The target is the putative addiction module antidote protein from Parasutterella.

Target sequence: MDVDDFIRDDKSAAVFLNEMIRLDSGDGSMVRLAIGNIIKCHNVSEIAKTACVSRASLYSAFNKDGNPSFDMVQKVLAAMGLGIQFVPLENR

Starting nanobody sequence: DVQLVESGGGLVQAGGSLRLSCAASGFTIGFSYMYWGRQAPGKGREWVSGIFISSGYTAYASSVKGRFTISRDNAKNTLYLQMNNLKPEDTALYYCAKIDFYPDGPVYYWGQGTQVTVSS

This is the structural model for those sequences.
Amino acid sequence: MDVDDFIRDDKSAAVFLNEMIRLDSGDGSMVRLAIGNIIKCHNVSEIAKTACVSRASLYSAFNKDGNPSFDMVQKVLAAMGLGIQFVPLENR
Amino acid sequence: DVQLVESGGGLVQAGGSLRLSCAASGFTIGFSYMYWGRQAPGKGREWVSGIFISSGYTAYASSVKGRFTISRDNAKNTLYLQMNNLKPEDTALYYCAKIDFYPDGPVYYWGQGTQVTVSS
């Protein structure tokens, strides 16, 4: 009904995540929420299985108050067809 | 106050075209995620097309891809939906929407909608 339909394909999900990084204050809260939204558009049981966690752990990890391990973040993103790429911060 | 006011709907024969407008006030659209949705009689809401205004990235529902085009005019603070090759199944109330993202969750805003009726 909303952003969920926009973020169902891999390209749109990646764009959504990159936009949320720009809005994030640096504490990761917006990024965790964005991942949580994308999880809801996939087979949550399959993601949990691939990441070796419970469904409840996925929901608690990817909200404003979550604290997922980096390993969990990488596994969850990979299960959804998404990767991590690093870029340098602006030089001075 | 955030306000979204849609216009440009009407009655059109199949194969025709319409252009919808969404005049925004109370915010600057240049940094927003905005989209068009529609609701046919007796059916749920359907996402049609969305745009991240800052990057210009657009996406479309498969049912409208190739026929509809979302665009904006930042100077007029207005979002558009160009609808070509209209079909009777496109008949619906079309509404403009905005999502603001916060750590506590998204906040949604909707307009009242503009009726599009496509006759065969």

Nothing here is measured: all structures and effects on binding come from a predictive model.

Trial 1 makes p.Phe101Tyr and p.Pro103Tyr in the binder's CDR3 loop (numbered sequentially along the chain), and is predicted to improve binding. The nanobody repositions, with residue 101 keeping target Phe16 but trading Val3, Met20 and Leu23 for Ile7 and Asn37. Where proline rests on target Ser29 and Met30, Tyr103 reaches Arg32, Leu33, Phe62, Asn63 and Lys64 and hydrogen-bonds to the Ser29 backbone. The loop's own backbone bonds to target Asn37 and Lys40. These gains apparently outweigh a lost salt bridge between binder Asp104 and target Lys64, and the variant becomes the working design.

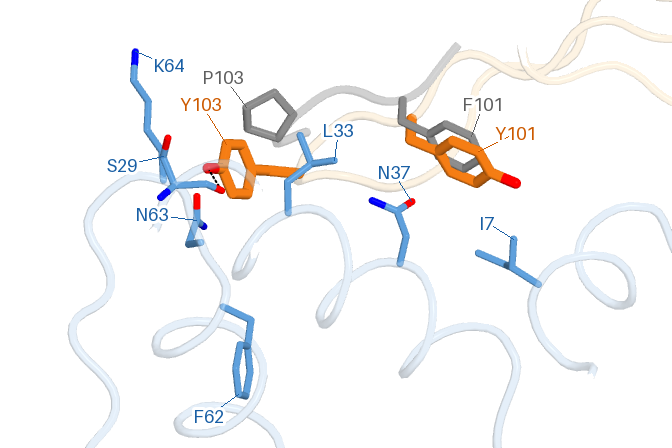
Changes p.Pro103Tyr and p.Phe101Tyr near target Ile7, Leu33 and Asn37, with the old binder overlaid on the new pose (old side chains gray, new orange, target residues blue). Throughout, dashed lines are the polar contacts of just the one model drawn; a bond that most other predictions lack is treated as absent in the text.

Trial 2 combines p.Tyr33Phe in CDR1 and p.Ser55Asn in CDR2 with the reversions p.Tyr101Phe and p.Tyr103Pro. By the model, it is far less likely to bind. Asn55 preserves the hydrogen bond to target Glu19, while residue 33 moves from target Phe16 to Phe6. Phe101 returns to its earlier partners, and Pro103 holds only target Met30. Undoing the CDR3 arrangement is the likeliest cause.

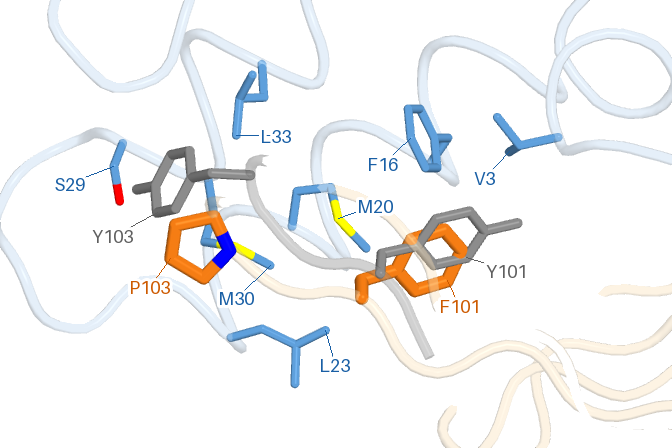
Changes p.Tyr103Pro and p.Tyr101Phe near target Phe16 and Met30, with the old binder overlaid on the new pose.

In trial 3, p.Tyr57Leu and p.Tyr101Phe are predicted to impair binding severely. In CDR2, Tyr57 lies along the target helix bearing Lys11, Ser12 and Val15 and hydrogen-bonds to Ser12; leucine retains only Val15. Although the pose moves, Phe101 keeps the tyrosine's packing partners, so suspicion falls mainly on position 57.

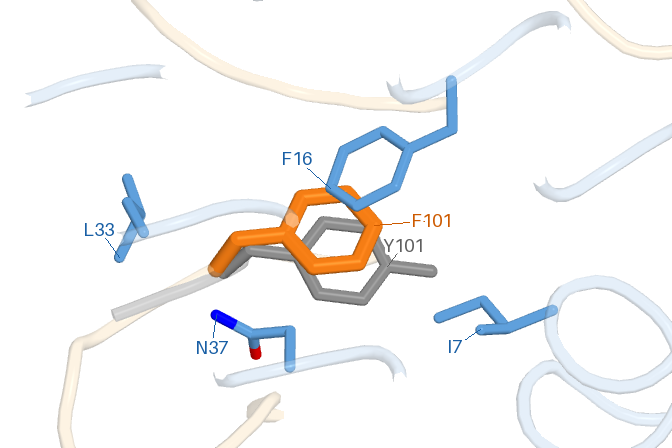
Change p.Tyr101Phe beside target Ile7, Phe16 and Asn37.

Trial 4 introduces p.Tyr103Arg and p.Asp104His, leaving the nanobody much less likely to bind, by the model. No reliable placement emerges, so the new contacts are unknown. Both original residues bond through their backbones to target Lys40. Adding a positive charge and removing a negative one plausibly suits a target patch bearing Arg32, Lys40 and Lys64 poorly.

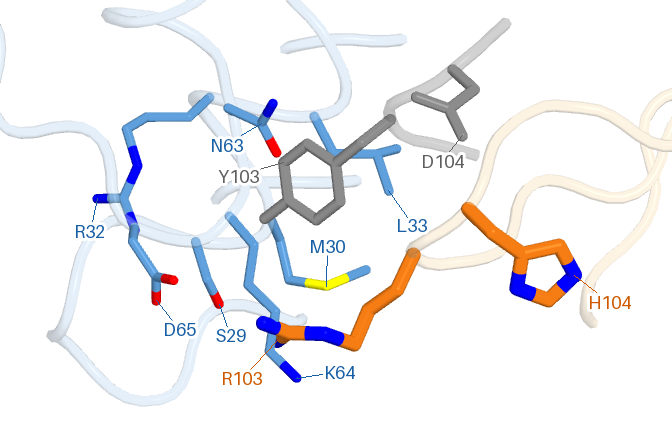
Changes p.Tyr103Arg and p.Asp104His, superimposed on the earlier pose near target Arg32 and Lys64.

Trial 5 brings together p.Phe52Arg, p.Ile99Tyr, p.Tyr101Gln and p.Tyr103Glu, and is predicted to impair binding greatly. Binder Ile99 has no stable contact to lose, but Phe52 and Tyr101 both cover target Ile7 and Phe16. Polar replacements probably serve this hydrophobic surface badly, and the ring at 103 disappears too. The modelled complex is too uncertain to confirm this.

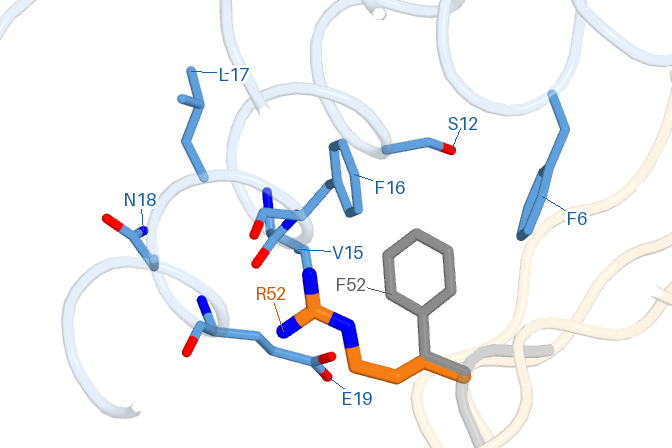
Change p.Phe52Arg, superimposed on the earlier pose near target Phe6, Phe16 and Glu19.

With p.Ser55Arg, p.Ala59Leu, p.Tyr103His and p.Gly105Gln, trial 6 is far less likely to bind, by the model, and has no dependable pose. Small binder residues become bulky: Ser55 beside target Glu19, Ala59 against Phe6, and Gly105 near Asn37 and Lys40. Crowding is one possible cause, and histidine's shorter reach at 103 is another.

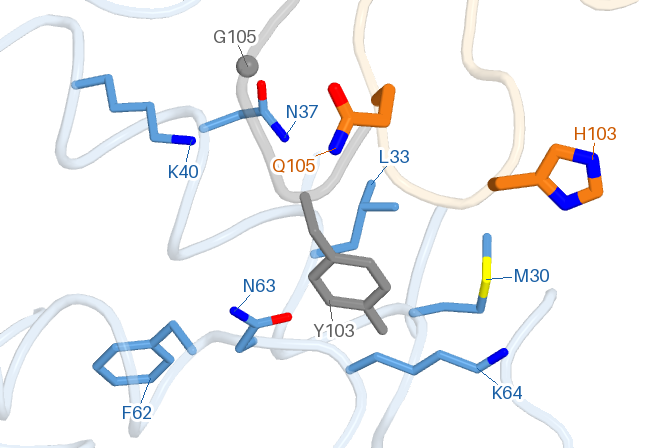
Changes p.Tyr103His and p.Gly105Gln, superimposed on the earlier pose near target Leu33, Asn37 and Lys40.

Trial 7 alters CDR2 through p.Phe52Met and p.Ser54Arg, a pair predicted to improve binding. Met52 keeps target Phe6, Val15, Phe16 and Glu19, exchanging Ile7 for Ser12. Arg54 only grazes target Glu19 and Leu23, where serine has no lasting contact, and binder Tyr33 gains a hydrogen bond to Glu19. Flexible methionine may fit the helix more closely, or arginine may complement the nearby acid. Both changes enter the working design.

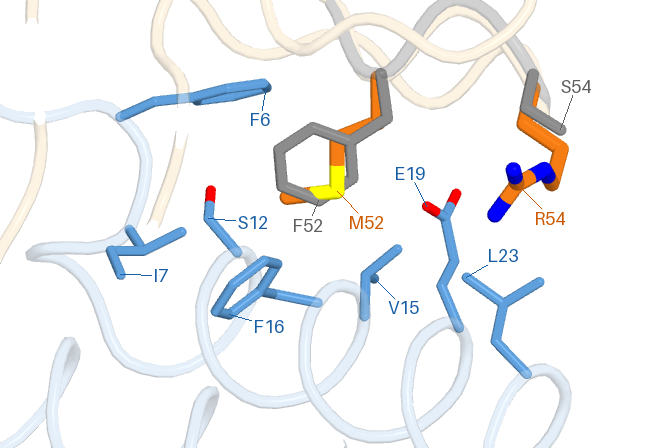
Changes p.Phe52Met and p.Ser54Arg beside target Phe6, Phe16, Glu19 and Leu23.

In trial 8, p.Tyr57Met, p.Tyr101Phe, p.Tyr103Pro and p.Pro106Ala are predicted to impair binding sharply, and the nanobody cannot be placed with confidence. Binder Pro106 is peripheral, but the tyrosines hydrogen-bond to the target: Tyr57 to Ser12, Tyr103 to Ser29 and, in the current working design, Tyr101 to Asp5. None of their replacements has a hydroxyl, which may explain the result.

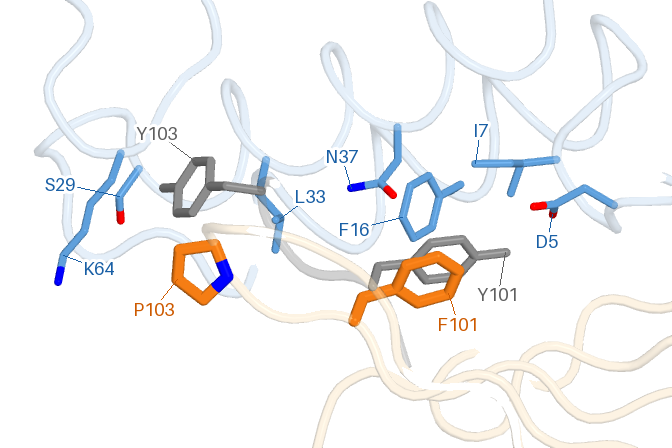
Changes p.Tyr103Pro and p.Tyr101Phe, superimposed on the earlier pose near target Asp5, Phe16 and Leu33.

Trial 9 applies p.Tyr33Lys, p.Ser55Arg, p.Tyr57Arg and p.Gly105Tyr. The model finds this variant much less likely to bind and settles on no clear pose. Positive charges might seem suited to target Glu19, but they replace binder Tyr33 and Ser55, which already hydrogen-bond to it. Losing ring packing against target Phe16 and Val15 probably adds to the cost, as may bulk at 105.

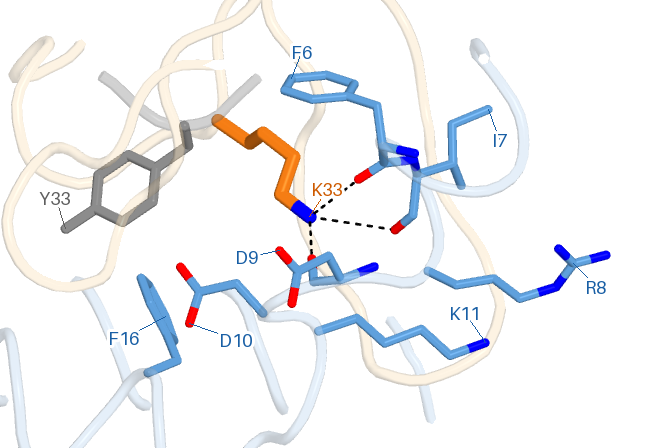
Change p.Tyr33Lys with target Phe6, Ile7 and Phe16.

Trial 10, comprising p.Met34Val and p.Ala59Leu, is predicted to impair binding. Residue 34 gives up a marginal contact with target Phe6, while Leu59 extends beyond Phe6 to Ser12 and Val15. Meanwhile binder Tyr57 loses its hydrogen bonds to Ser12, and Met52 its packing there. Leucine seems to intrude on its neighbours, at a cost that new backbone bonds to target Glu19 do not repay.

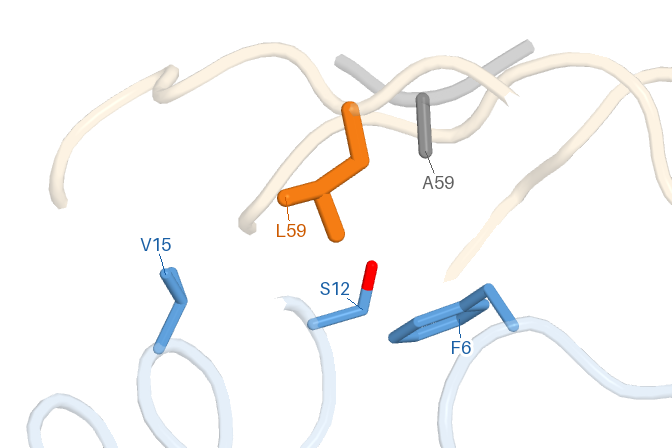
Change p.Ala59Leu beside target Phe6, Ser12 and Val15.

The changes in trial 11, p.Tyr33Glu and p.Tyr101Val, make the nanobody far less likely to bind, by the model. Both original rings lean on target Phe16. The new geometry is uncertain, but valine is probably too short to substitute, and glutamate puts a negative charge where tyrosine bonds to acidic target Glu19.

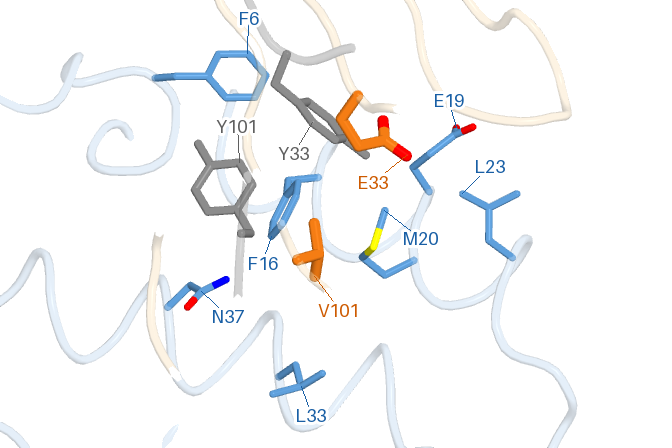
Changes p.Tyr101Val and p.Tyr33Glu with target Phe16, Glu19 and Asn37.

Trial 12 pairs p.Met52Tyr with p.Tyr101Ser and is predicted to impair binding heavily, yielding no trustworthy pose. Serine is unlikely to span target Ile7, Phe16 and Asn37 as Tyr101 does. At binder position 52, phenylalanine fits in earlier designs, so any difficulty with tyrosine may lie in its added hydroxyl.

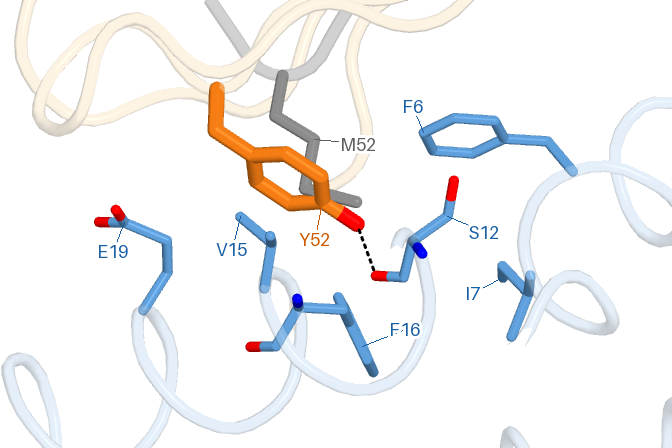
Change p.Met52Tyr with target Phe6, Val15 and Phe16.

Trial 13 makes p.Tyr57Asn and p.Tyr103Thr; by the model, binding is much less likely. The new contacts cannot be assigned. Both replacements can form hydrogen bonds, but presumably lack the length to reach target Ser12 and Ser29 and the broad faces to cover Val15 and Leu33.

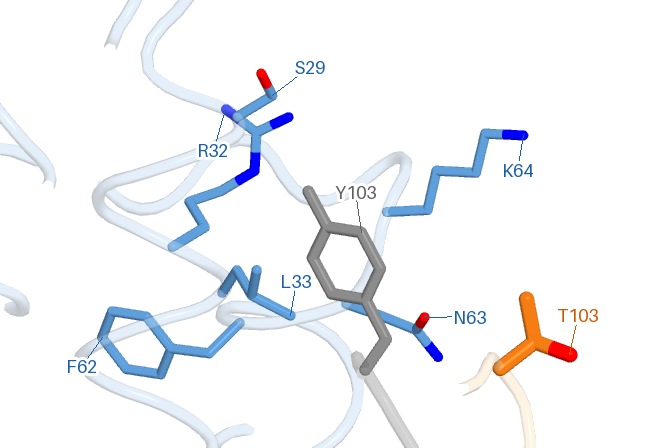
Change p.Tyr103Thr, superimposed on the earlier pose near target Ser29, Leu33 and Lys64.

At the same positions, trial 14 uses p.Tyr57Met and p.Tyr103Pro, which are predicted to impair binding strongly. The placement is again unresolved. These nonpolar side chains cannot reproduce the hydrogen bonds to target Ser12 and Ser29. Together with trial 13, this suggests that at least one site favors a ring and a hydroxyl in combination.

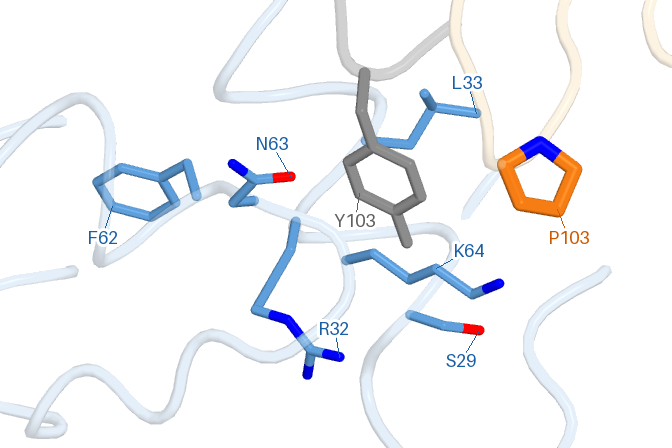
Change p.Tyr103Pro, superimposed on the earlier pose near target Ser29, Leu33 and Asn63.

Trial 15 combines p.Tyr33Phe, p.Tyr35Met, p.Ile53Met and p.Tyr102Phe, and is more likely to bind, by the model. In CDR1, Tyr35 only brushes target Asp4, whereas Met35 settles against Asp5 and Phe6. Phe33 keeps target Phe16 but forfeits the Glu19 bond, residue 102 retains its backbone bond to target Asn37, and residue 53 still has no regular partner. Binder Trp47 gains target Asp9, and binder Tyr108 and Trp110 gain Val3. Closer packing around the target's N-terminal segment may explain the gain, and all four changes join the working design.

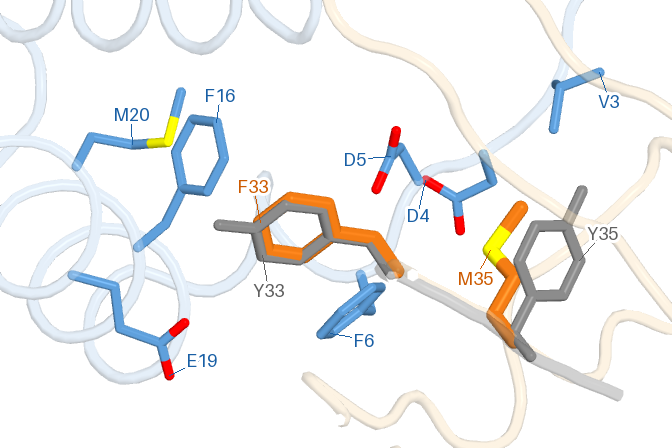
Changes p.Tyr33Phe and p.Tyr35Met beside target Asp5, Phe6, Phe16 and Glu19.

In trial 16, p.Phe33Ser, p.Tyr57Phe, p.Ala59Val and p.Gly105Glu are predicted to impair binding severely. Glu105 forms a salt bridge with target Lys40, which glycine hardly reaches, and Val59 firms up contact with target Phe6. However, Phe57 cannot hydrogen-bond to target Ser12, residue 33 leaves Phe16 for Phe6, and binder Met35 loses Asp5 and Phe6 as the nanobody moves. The new ion pair appears insufficient to compensate.

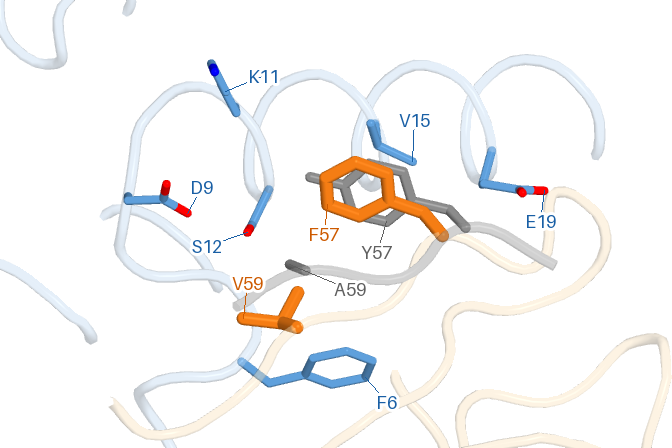
Changes p.Tyr57Phe and p.Ala59Val beside target Phe6, Ser12 and Val15.

Trial 17 restores starting residues through p.Met52Phe and p.Tyr103Pro, making binding far less likely, by the model. Residue 52 keeps the same partners. Pro103 sits on target Ser29 and Met30, giving up Leu33, Asn63, Lys64 and the hydrogen bonds to Ser29 and Lys40. The altered pose also draws binder Met35 off target Asp5 and Phe6. Proline is the more probable cause.

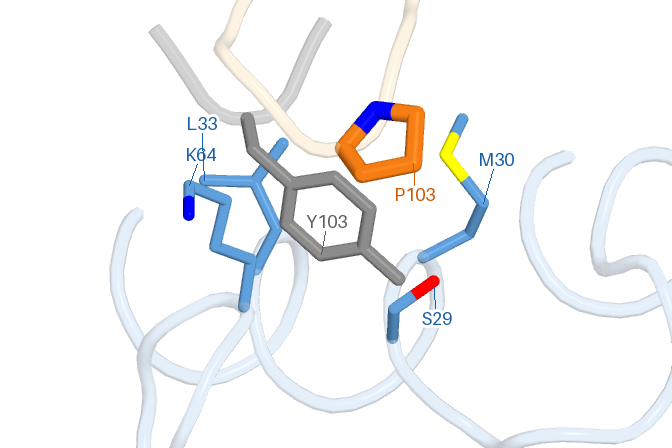
Change p.Tyr103Pro near target Ser29, Met30 and Leu33, with the old binder overlaid on the new pose.

Trial 18 introduces p.Gly50Arg in CDR2 alongside p.Tyr101Asn, and is predicted to impair binding greatly. Where glycine scarcely meets target Phe6, Arg50 hydrogen-bonds to Ser12 and the backbones of Asp5 and Phe6, and forms a salt bridge with Asp9. Yet Asn101 retains only target Phe16, and binder Met35 and Trp47 lose contacts as the pose shifts. Either the missing ring or arginine's bulk could outweigh the added bonds.

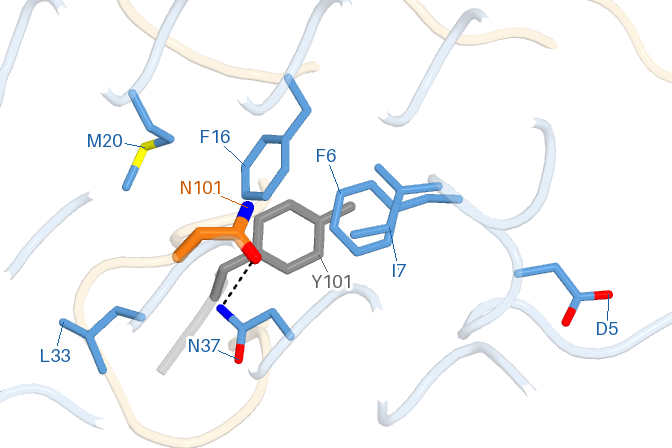
Change p.Tyr101Asn with target Asp5, Ile7, Phe16 and Asn37.

With p.Met52Val and p.Ser55Leu, trial 19 is much less likely to bind, by the model. The shorter Val52 no longer reaches target Val15 or Phe16, and Leu55 cannot hydrogen-bond to Glu19. Binder Arg54 gains a salt bridge with Glu19 but approaches the like charge of target Arg22. CDR3 also loses bonds to target Ser29 and Asn37, suggesting that the disturbance spreads across the interface.

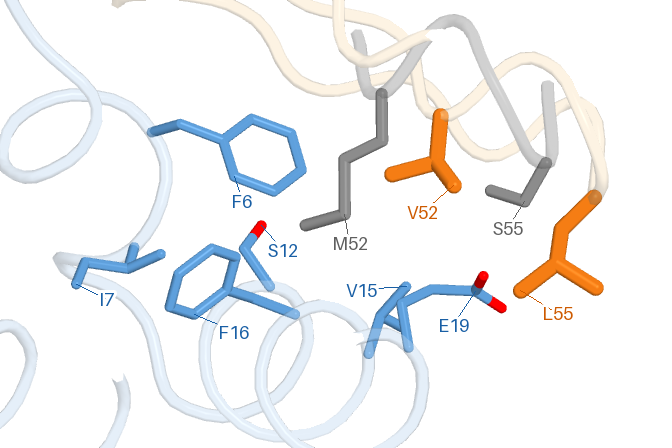
Changes p.Met52Val and p.Ser55Leu beside target Val15, Phe16 and Glu19.

The best design overall is the working design from trial 15. It carries p.Tyr33Phe, p.Tyr35Met, p.Phe52Met, p.Ile53Met, p.Ser54Arg, p.Phe101Tyr, p.Tyr102Phe and p.Pro103Tyr. By the model, it is far more likely to bind than the starting nanobody, and its interface is predicted with confidence.

Final sequence: DVQLVESGGGLVQAGGSLRLSCAASGFTIGFSFMMWGRQAPGKGREWVSGIMMRSGYTAYASSVKGRFTISRDNAKNTLYLQMNNLKPEDTALYYCAKIDYFYDGPVYYWGQGTQVTVSS

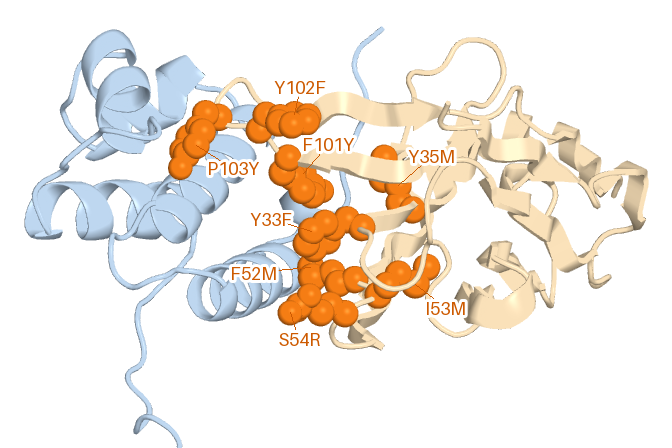
The whole final complex, with the target pale blue, the binder pale orange and side chains that differ from the start as orange spheres.

For this target, the predictions favor nonpolar cover over Phe6, Ile7, Val15 and Phe16. The binder supplies it through rings at 33 and 101 and flexible methionines at 35 and 52, supported by Ile99 and framework Trp47, while Tyr108 and Trp110 cover target Val3. They also favor tyrosines at binder positions 57, 101 and 103, which pack while hydrogen-bonding to target Ser12, Asp5 and the Ser29 backbone, respectively. A small polar residue at 55 suits target Glu19, and the CDR3 backbone is best kept within bonding distance of target Asn37 and Lys40.

The predictions disfavor replacing those tyrosines, placing short or charged side chains against target Phe16, and adding bulk at binder positions 50, 55, 59 or 105, even where a new salt bridge results. Because every trial makes several changes, these preferences are inferred from combinations and are not established for any position alone.